A glutamate on a helix of the target, a YCII-related domain-containing protein from Paenibacillus, stands out at this site: the starting nanobody both packs against it and hydrogen bonds to it through the backbone of its CDR2 loop.

Target sequence: MYVVELSYTKPMSDVDVHLDAHRAFLDEHYARGVFLLSGPKEPRTGGIIVVDAQTEEEARSYIEQDPFFVHGVAEYHYIAFRPTKADPSLQARLFQK

Starting nanobody: QVQLVETGGGLVQAGGSLRLSCVASGGDFEVVSMGWFRQAPGKERDFVAGIFWLAGGAYYQDSVKGRFTISRDNAKNTVYLQMNSLKPEDTAVYYCKAVFESRGRRGRPFSVWGRGTLVTVSS

The predicted pose of the binder on its target:
């Protein structure tokens, strides 16, 4: 499983041009069951996406469809982890495939 | 293997309308997204509109918002571009692009381009 950190590399006016497309990208990958949660960082210097992928190559295959990646307005850092504990309300979603 | 076929191009007067279609066929695949690009003579290929397949989120280049509408028919693996209020600057070859994923092979997307269809808008 991957935590993917986005960091904006362009002014917010350039990033915001692609925001609608970025949200459509997120909604698609939620519908496909490959994204678990996402949101902007505080302060809004980028965002975080939690990706249900087994390898970095798989995570990249989803993430590089992001309009922010395609238009070069963000850079991405990939953090692999194996979830071993979760709140009981999340266990069915995280540990059942 | 997987092919994209565009139809609906032609000659139209300024202010007129056209509807483009693009059909994906061949192979064993799931559609992730489909969209339209255009290339005017002497220019680079530019994004026009895209749509994500399951959620159906559509997005547009600013210059076509309110005039063009992208839609899909999931059962037919077909994307449409309704082009209204056409202007001479919309004259271009319009290319369909799709992103697919092979069935049963999670994390293996690939892209295909169509051959294009010419749209000419006369003043």
């Amino acid at each position: 499983m991957y935590v993917v950190e986005l960091s904006y590399t362009k002014p917010m006016s350039d990033v915001d041009v692609h925001l609608d497309a970025h949200r459509a990208f997120l909604d698609e990958h939620y519908a496909r069951g490959v994204f678990l949660l996402s949101g902007p960082k505080e302060p809004r210097t980028g965002g975080i996406i939690v990706v249900d992928a087994q390898t970095e190559e798989e995570a990249r295959s989803y993430i590089e469809q992001d309009p922010f990646f395609v238009h070069g307005v963000a850079e991405y850092h990939y953090i692999a982890f194996r979830p071993t504990k979760a709140d009981p309300s999340l266990q069915a979603r995280l540990f059942q495939k | 293997q997987v092919q994209l076929v565009e139809t609906g191009g032609g000659l139209v007067q300024a202010g007129g309308s056209l509807r483009l279609s693009c059909v994906a066929s061949g192979g064993d695949f799931e559609v992730v997204s489909m969209g339209w690009f255009r290339q005017a003579p002497g220019k680079e290929r530019d994004f026009v509109a895209g749509i994500f397949w399951l959620a159906g989120g559509a997005y547009y280049q600013d210059s076509v918002k309110g005039r063009f509408t992208i839609s899909r028919d999931n059962a037919k693996n077909t994307v449409y571009l309704q082009m209204n209020s056409l202007k001479p600057e919309d004259t271009a070859v319009y290319y369909c692009k799709a992103v697919f994923e092979s069935r049963g092979r999670r994390g293996r997307p690939f892209s295909v381009w169509g051959r294009g269809t010419l749209v000419t808008v006369s003043s």

All structures and binding effects here are computed, not measured. Numbering runs sequentially along each chain, with no antibody scheme.

That glutamate is target E28. The binder's CDR2 lies along its helix, while CDR3 reaches another helix bearing target E58, S61 and Y62. Every mutation is in the binder, and each variant is built on and compared with the reference, the best design so far.

Q: What does F52R, in CDR2, do?

A: It is predicted to destabilize the complex severely. The phenylalanine rests on target A24, F25 and E28, whereas the arginine variant cannot be placed reliably. A flexible, charged side chain probably suits this largely nonpolar patch poorly, even with a glutamate nearby.

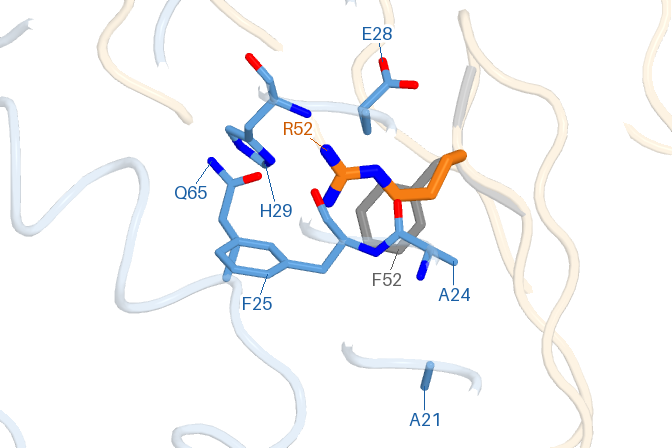
F52R laid onto the reference pose, with the old side chain gray, the new one orange and target residues, including A24, F25 and E28, blue. Throughout, dashed lines are the polar contacts of just the one model drawn; a bond that most other predictions lack is treated as absent in the text.

Q: How about A55T+E101P, in CDR2 and CDR3?

A: Predicted binding is about unchanged, so the reference stays. T55 adds a hydrogen bond and packing with target E28, while position 101 goes from grazing target Y62 to grazing Q65. The pose shifts, and binder V32 meets target Q65, but binder W53 and R106 lose hydrogen bonds to target E28 and D52, respectively. Gains and losses may cancel.

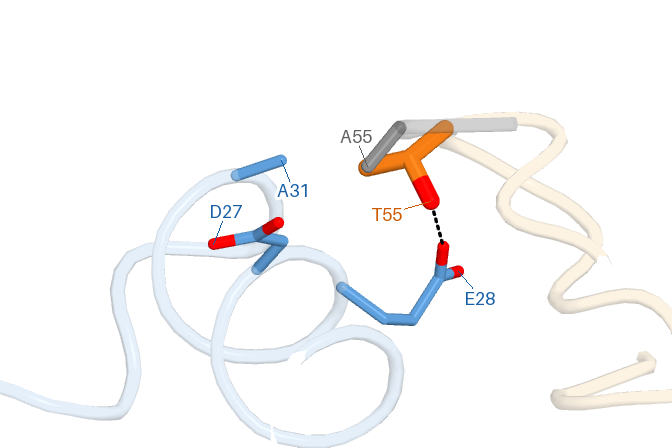
A55T beside target D27, E28 and A31.

Q: What follows from changing neighbours in CDR2, with W53N+L54Y?

A: This is a far poorer predicted binder. Both original residues bond to target E28 through their backbone, and the leucine also lies against target E28, A31 and R32. No dependable pose remains. The new side chains may crowd the helix or reshape the loop, but their effects cannot be separated.

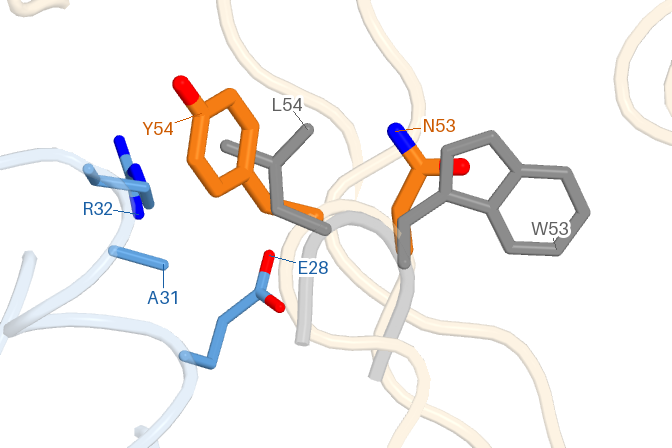
W53N+L54Y with target E28, A31 and R32.

Q: And W53K+A55H, in the same loop?

A: The pair is expected to hurt badly. W53 and A55 offer their backbone to target E28, with the alanine also touching target D27, and the variant finds no convincing fit. A lysine near these acids sounds attractive, but loop shape may matter more than charge.

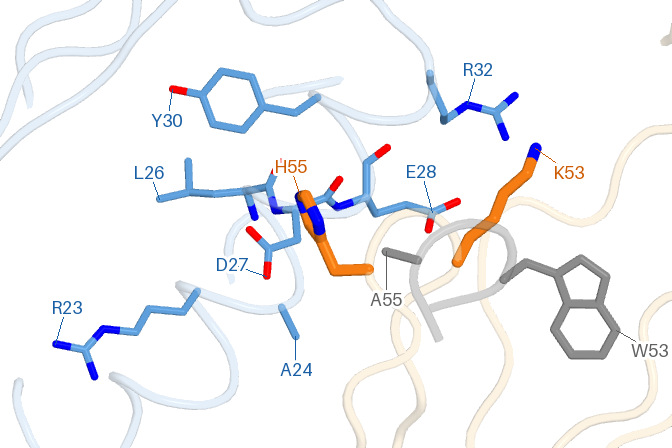
W53K+A55H overlaid on the reference pose near target D27, E28 and R32.

Q: Where does E30W+W53R, spanning CDR1 and CDR2, take us?

A: To a design much less likely to bind, by the model. Tryptophan cannot reproduce the salt bridge from binder E30 to target R32, and arginine replaces an aromatic residue whose backbone bonds to target E28. With the resulting pose uncertain, either mutation could be responsible.

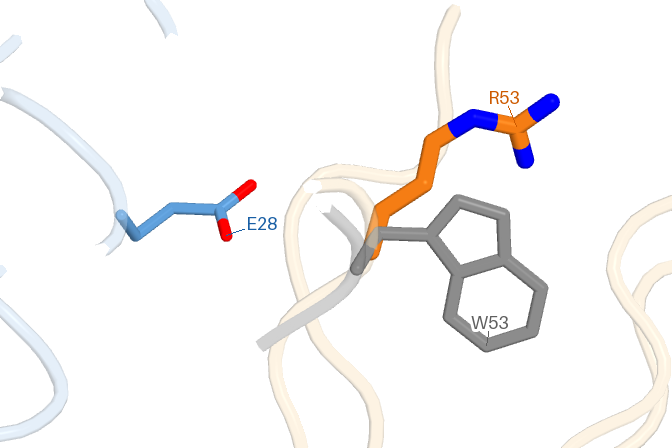
W53R next to target E28.

Q: How does F52N+R106W, in CDR2 and CDR3, compare?

A: It is predicted to destabilize the complex greatly. Asparagine removes the ring covering target A24, F25 and E28. Tryptophan replaces an arginine that forms a salt bridge with target E58 and hydrogen bonds to target Y62 and the D52 backbone. No reliable pose results, so any relief from repulsion by nearby target K97 seems outweighed.

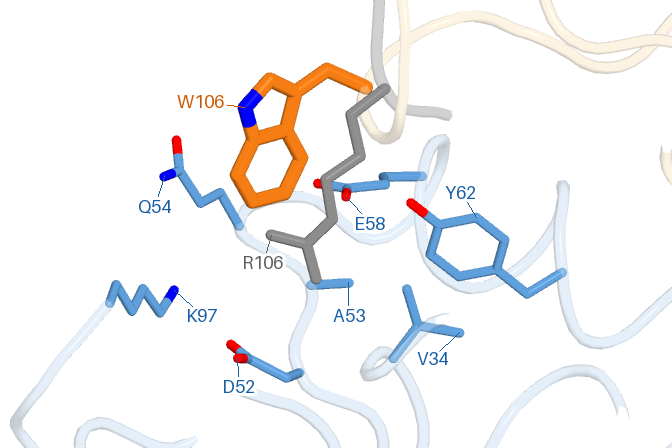
R106W laid onto the reference pose among target D52, E58, Y62 and K97.

Q: What happens with V31L, in CDR1?

A: It is expected neither to help nor to hurt, and is not kept. The valine only brushes target R32, and the leucine makes no lasting contact, so the extra carbon seems to have nothing to cover. Binder R106 loses its hydrogen bond to the target D52 backbone at no evident cost.

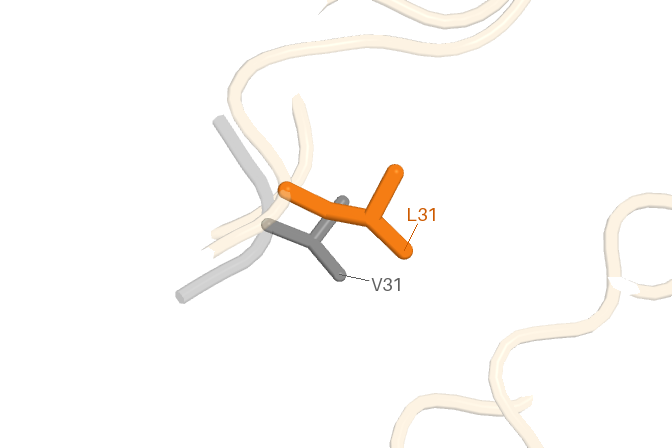
V31L, with no target residue near enough to draw.

Q: What should we expect of F52E+G107N, in CDR2 and CDR3?

A: Together they are predicted to diminish binding sharply. The ring on target A24, F25 and E28 goes, as does the glycine whose backbone bonds to target S61, and no trustworthy pose emerges. A new acid could repel target E28, and asparagine may resist a backbone shape that glycine allows.

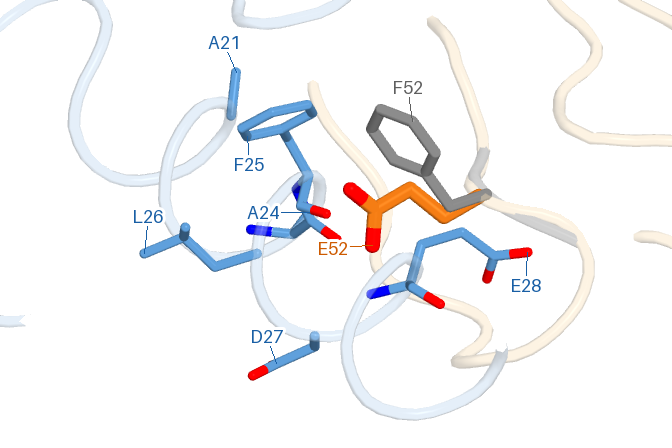
F52E superimposed on the reference pose by target A24, F25 and E28.

Q: What about smaller side chains in those two loops, with L54A+R106V?

A: The result is a much poorer predicted binder, with no clear placement on the target. Alanine is probably too short to cover target A31 and R32 as leucine does, and valine has neither the arginine's charge for target E58 nor its hydrogen bond donors. Either loss could matter.

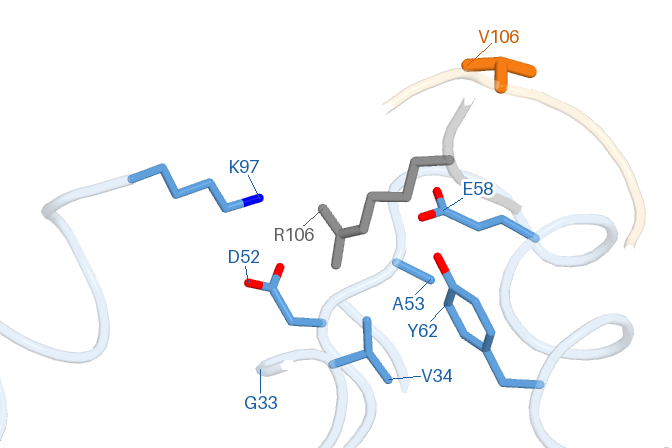
R106V overlaid on the reference pose with target D52, E58, Y62 and K97.

Q: What does A55T do by itself?

A: It is predicted to boost binding, and this variant becomes the reference. Alanine touches target D27 and bonds to target E28 through its backbone. Threonine keeps that bond, packs against E28 and adds a second hydrogen bond, presumably from hydroxyl to carboxylate. This appears to outweigh the loss of binder W53's bond and binder L54's packing with the same glutamate. The earlier pairing with E101P may have masked the benefit.

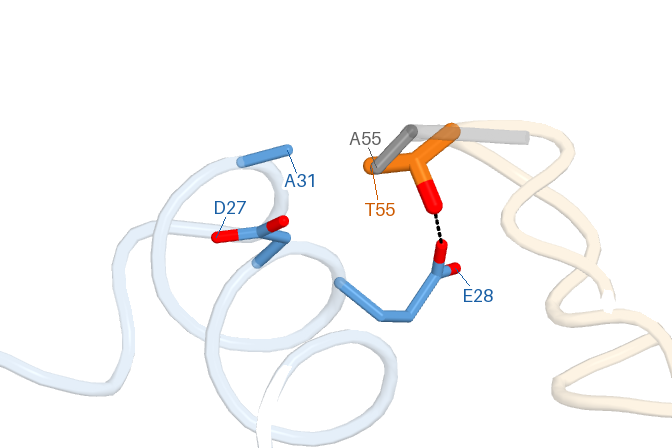
A55T alongside target D27, E28 and A31.

Q: With T55 in place, how does F52M+Y59M fare in CDR2?

A: By the model, it is far less likely to bind. Two rings go at once, one from target A24, F25 and E28 and the other from target A21, and the pose becomes uncertain. Methionine is nonpolar but flexible, so hydrophobicity alone may not replace flat, rigid surfaces along this helix.

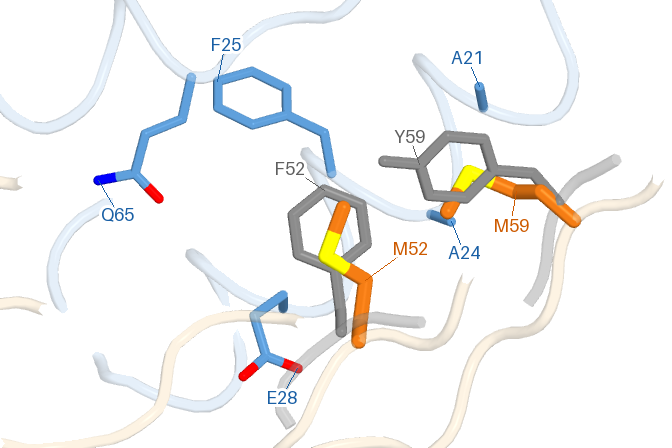
F52M+Y59M facing target A21, A24, F25 and E28.

Q: What comes of V99I+P109D, both in CDR3?

A: The pair is predicted to stabilize the complex, and both mutations join the reference. Isoleucine settles against target Q65, which valine scarcely reaches. Where proline simply rests on target S61, aspartate forms a salt bridge with target R32, bonds to target Q65 and, through its backbone, to S61, and lies against target S61 and Y62. Binder L54 also regains its packing with target E28. The polar network is a plausible explanation, though neither mutation is tested alone.

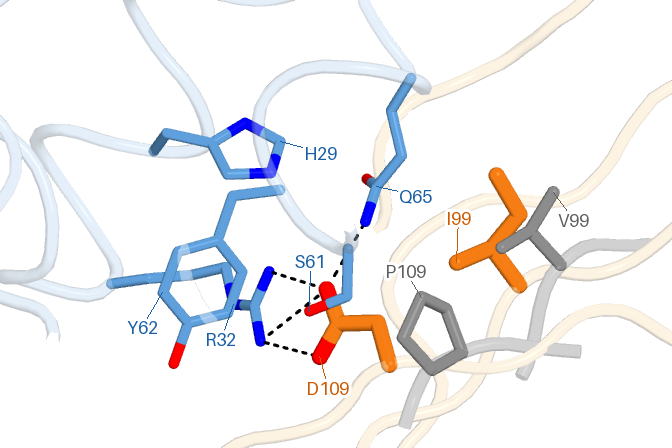
V99I+P109D with target R32, S61, Y62 and Q65.

Q: And F52N+R108T, in CDR2 and CDR3?

A: These are expected to hurt a great deal. In the reference, F52 covers target A24, F25 and E28 and R108 leans on target E57, but the variant has no credible pose. Both variants carrying F52N fare badly, which casts suspicion on a small polar residue there without isolating it.

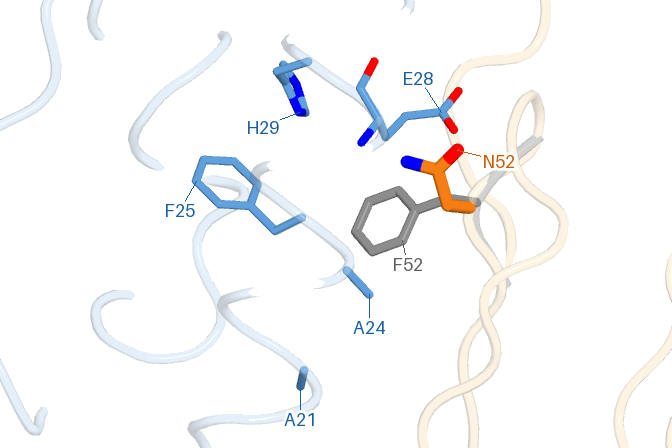
F52N superimposed on the reference pose near target A24, F25 and E28.

Q: What is the effect of shortening a CDR1 acid, with E30D?

A: Predicted binding stays about level, and the reference keeps E30. Although that glutamate pairs with target R32 in the starting design, it has no persistent contact by now, and aspartate makes none either. Length probably matters little without a partner.

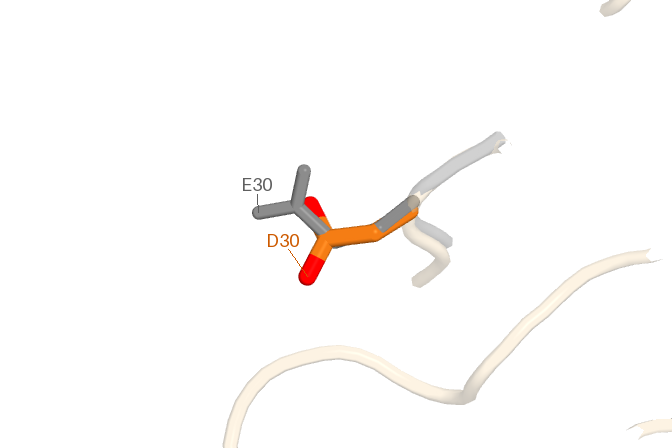
E30D, with no target residue within drawing distance.

Q: Where does F100L+R108P, in CDR3, lead?

A: To a better predicted binder, which becomes the reference. Position 100 has no steady contact before or after. At 108, an arginine resting on target E57 gives way to a proline nestled against target S61, Y62 and Q65. Elsewhere, binder V31 gains a backbone bond to target R32 and binder R106 gains packing with target E58, while binder V32, L54 and T55 lose some packing. Proline's compact ring may both fit the helix and stiffen the loop, but F100L could contribute indirectly.

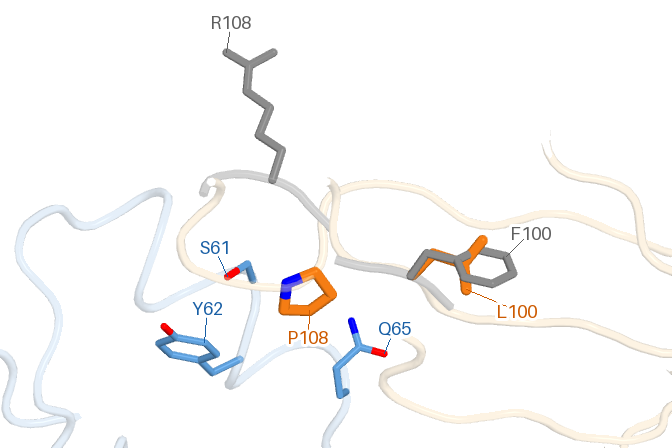
F100L+R108P by target S61, Y62 and Q65, with the earlier binder laid onto the new pose.

Q: How does F52M+T55K, in CDR2, turn out?

A: It is predicted to diminish binding heavily, so the reference stands. Methionine touches the same target residues as phenylalanine, A24, F25 and E28. Lysine keeps the backbone bond to target E28 and lies against target D27 and A31, but lacks threonine's extra bond and packing with E28. Binder W53 recovers its backbone bond to that glutamate. The missing hydroxyl or ring may be responsible, though these modest contact changes do not fully explain so large a drop.

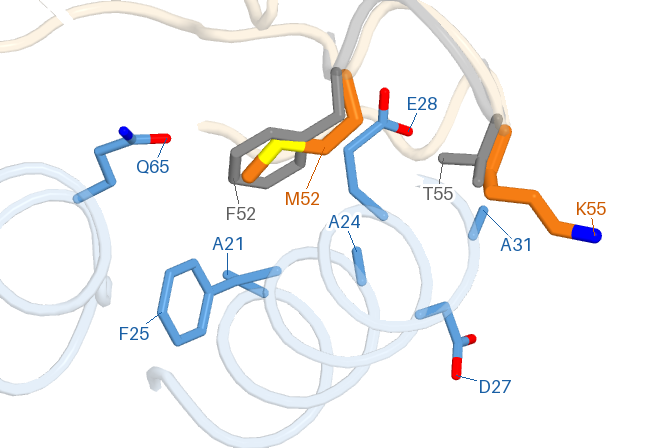
F52M+T55K with target A24, F25, D27, E28 and A31.

The best design overall carries A55T+V99I+F100L+R108P+P109D. It is a far better predicted binder than the starting nanobody, and its interface is modelled with confidence.

Final nanobody: QVQLVETGGGLVQAGGSLRLSCVASGGDFEVVSMGWFRQAPGKERDFVAGIFWLTGGAYYQDSVKGRFTISRDNAKNTVYLQMNSLKPEDTAVYYCKAILESRGRRGPDFSVWGRGTLVTVSS

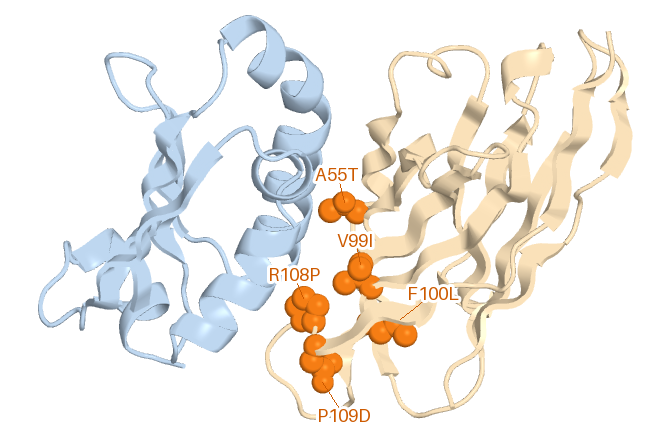
The whole final complex, with the target pale blue, the binder pale orange and side chains that differ from the start as orange spheres.

Along the helix bearing target E28, the predictions favor an aromatic ring at binder position 52, over target A24 and F25, and a small hydroxyl-bearing residue at 55 to bond with E28. A55T is the only mutation expected to help when tested alone. Binder L54 offers its backbone to the same glutamate while covering target A31 and R32, binder Y59 rests on target A21, and the backbone of binder V31 bonds to target R32.

Along the other helix, they favor keeping binder R106 opposite target E58, with a compact proline at 108 against target S61, Y62 and Q65. Isoleucine at 99 and aspartate at 109 are favored as a pair, although neither is among the final model's main contacts.

The predictions argue against replacing binder F52, W53, L54 or R106: every variant that does so fares far worse, though only F52R is tested alone. Large or basic residues at 55 also look risky, again only in combination, while conservative changes at 30 and 31 offer no predicted gain.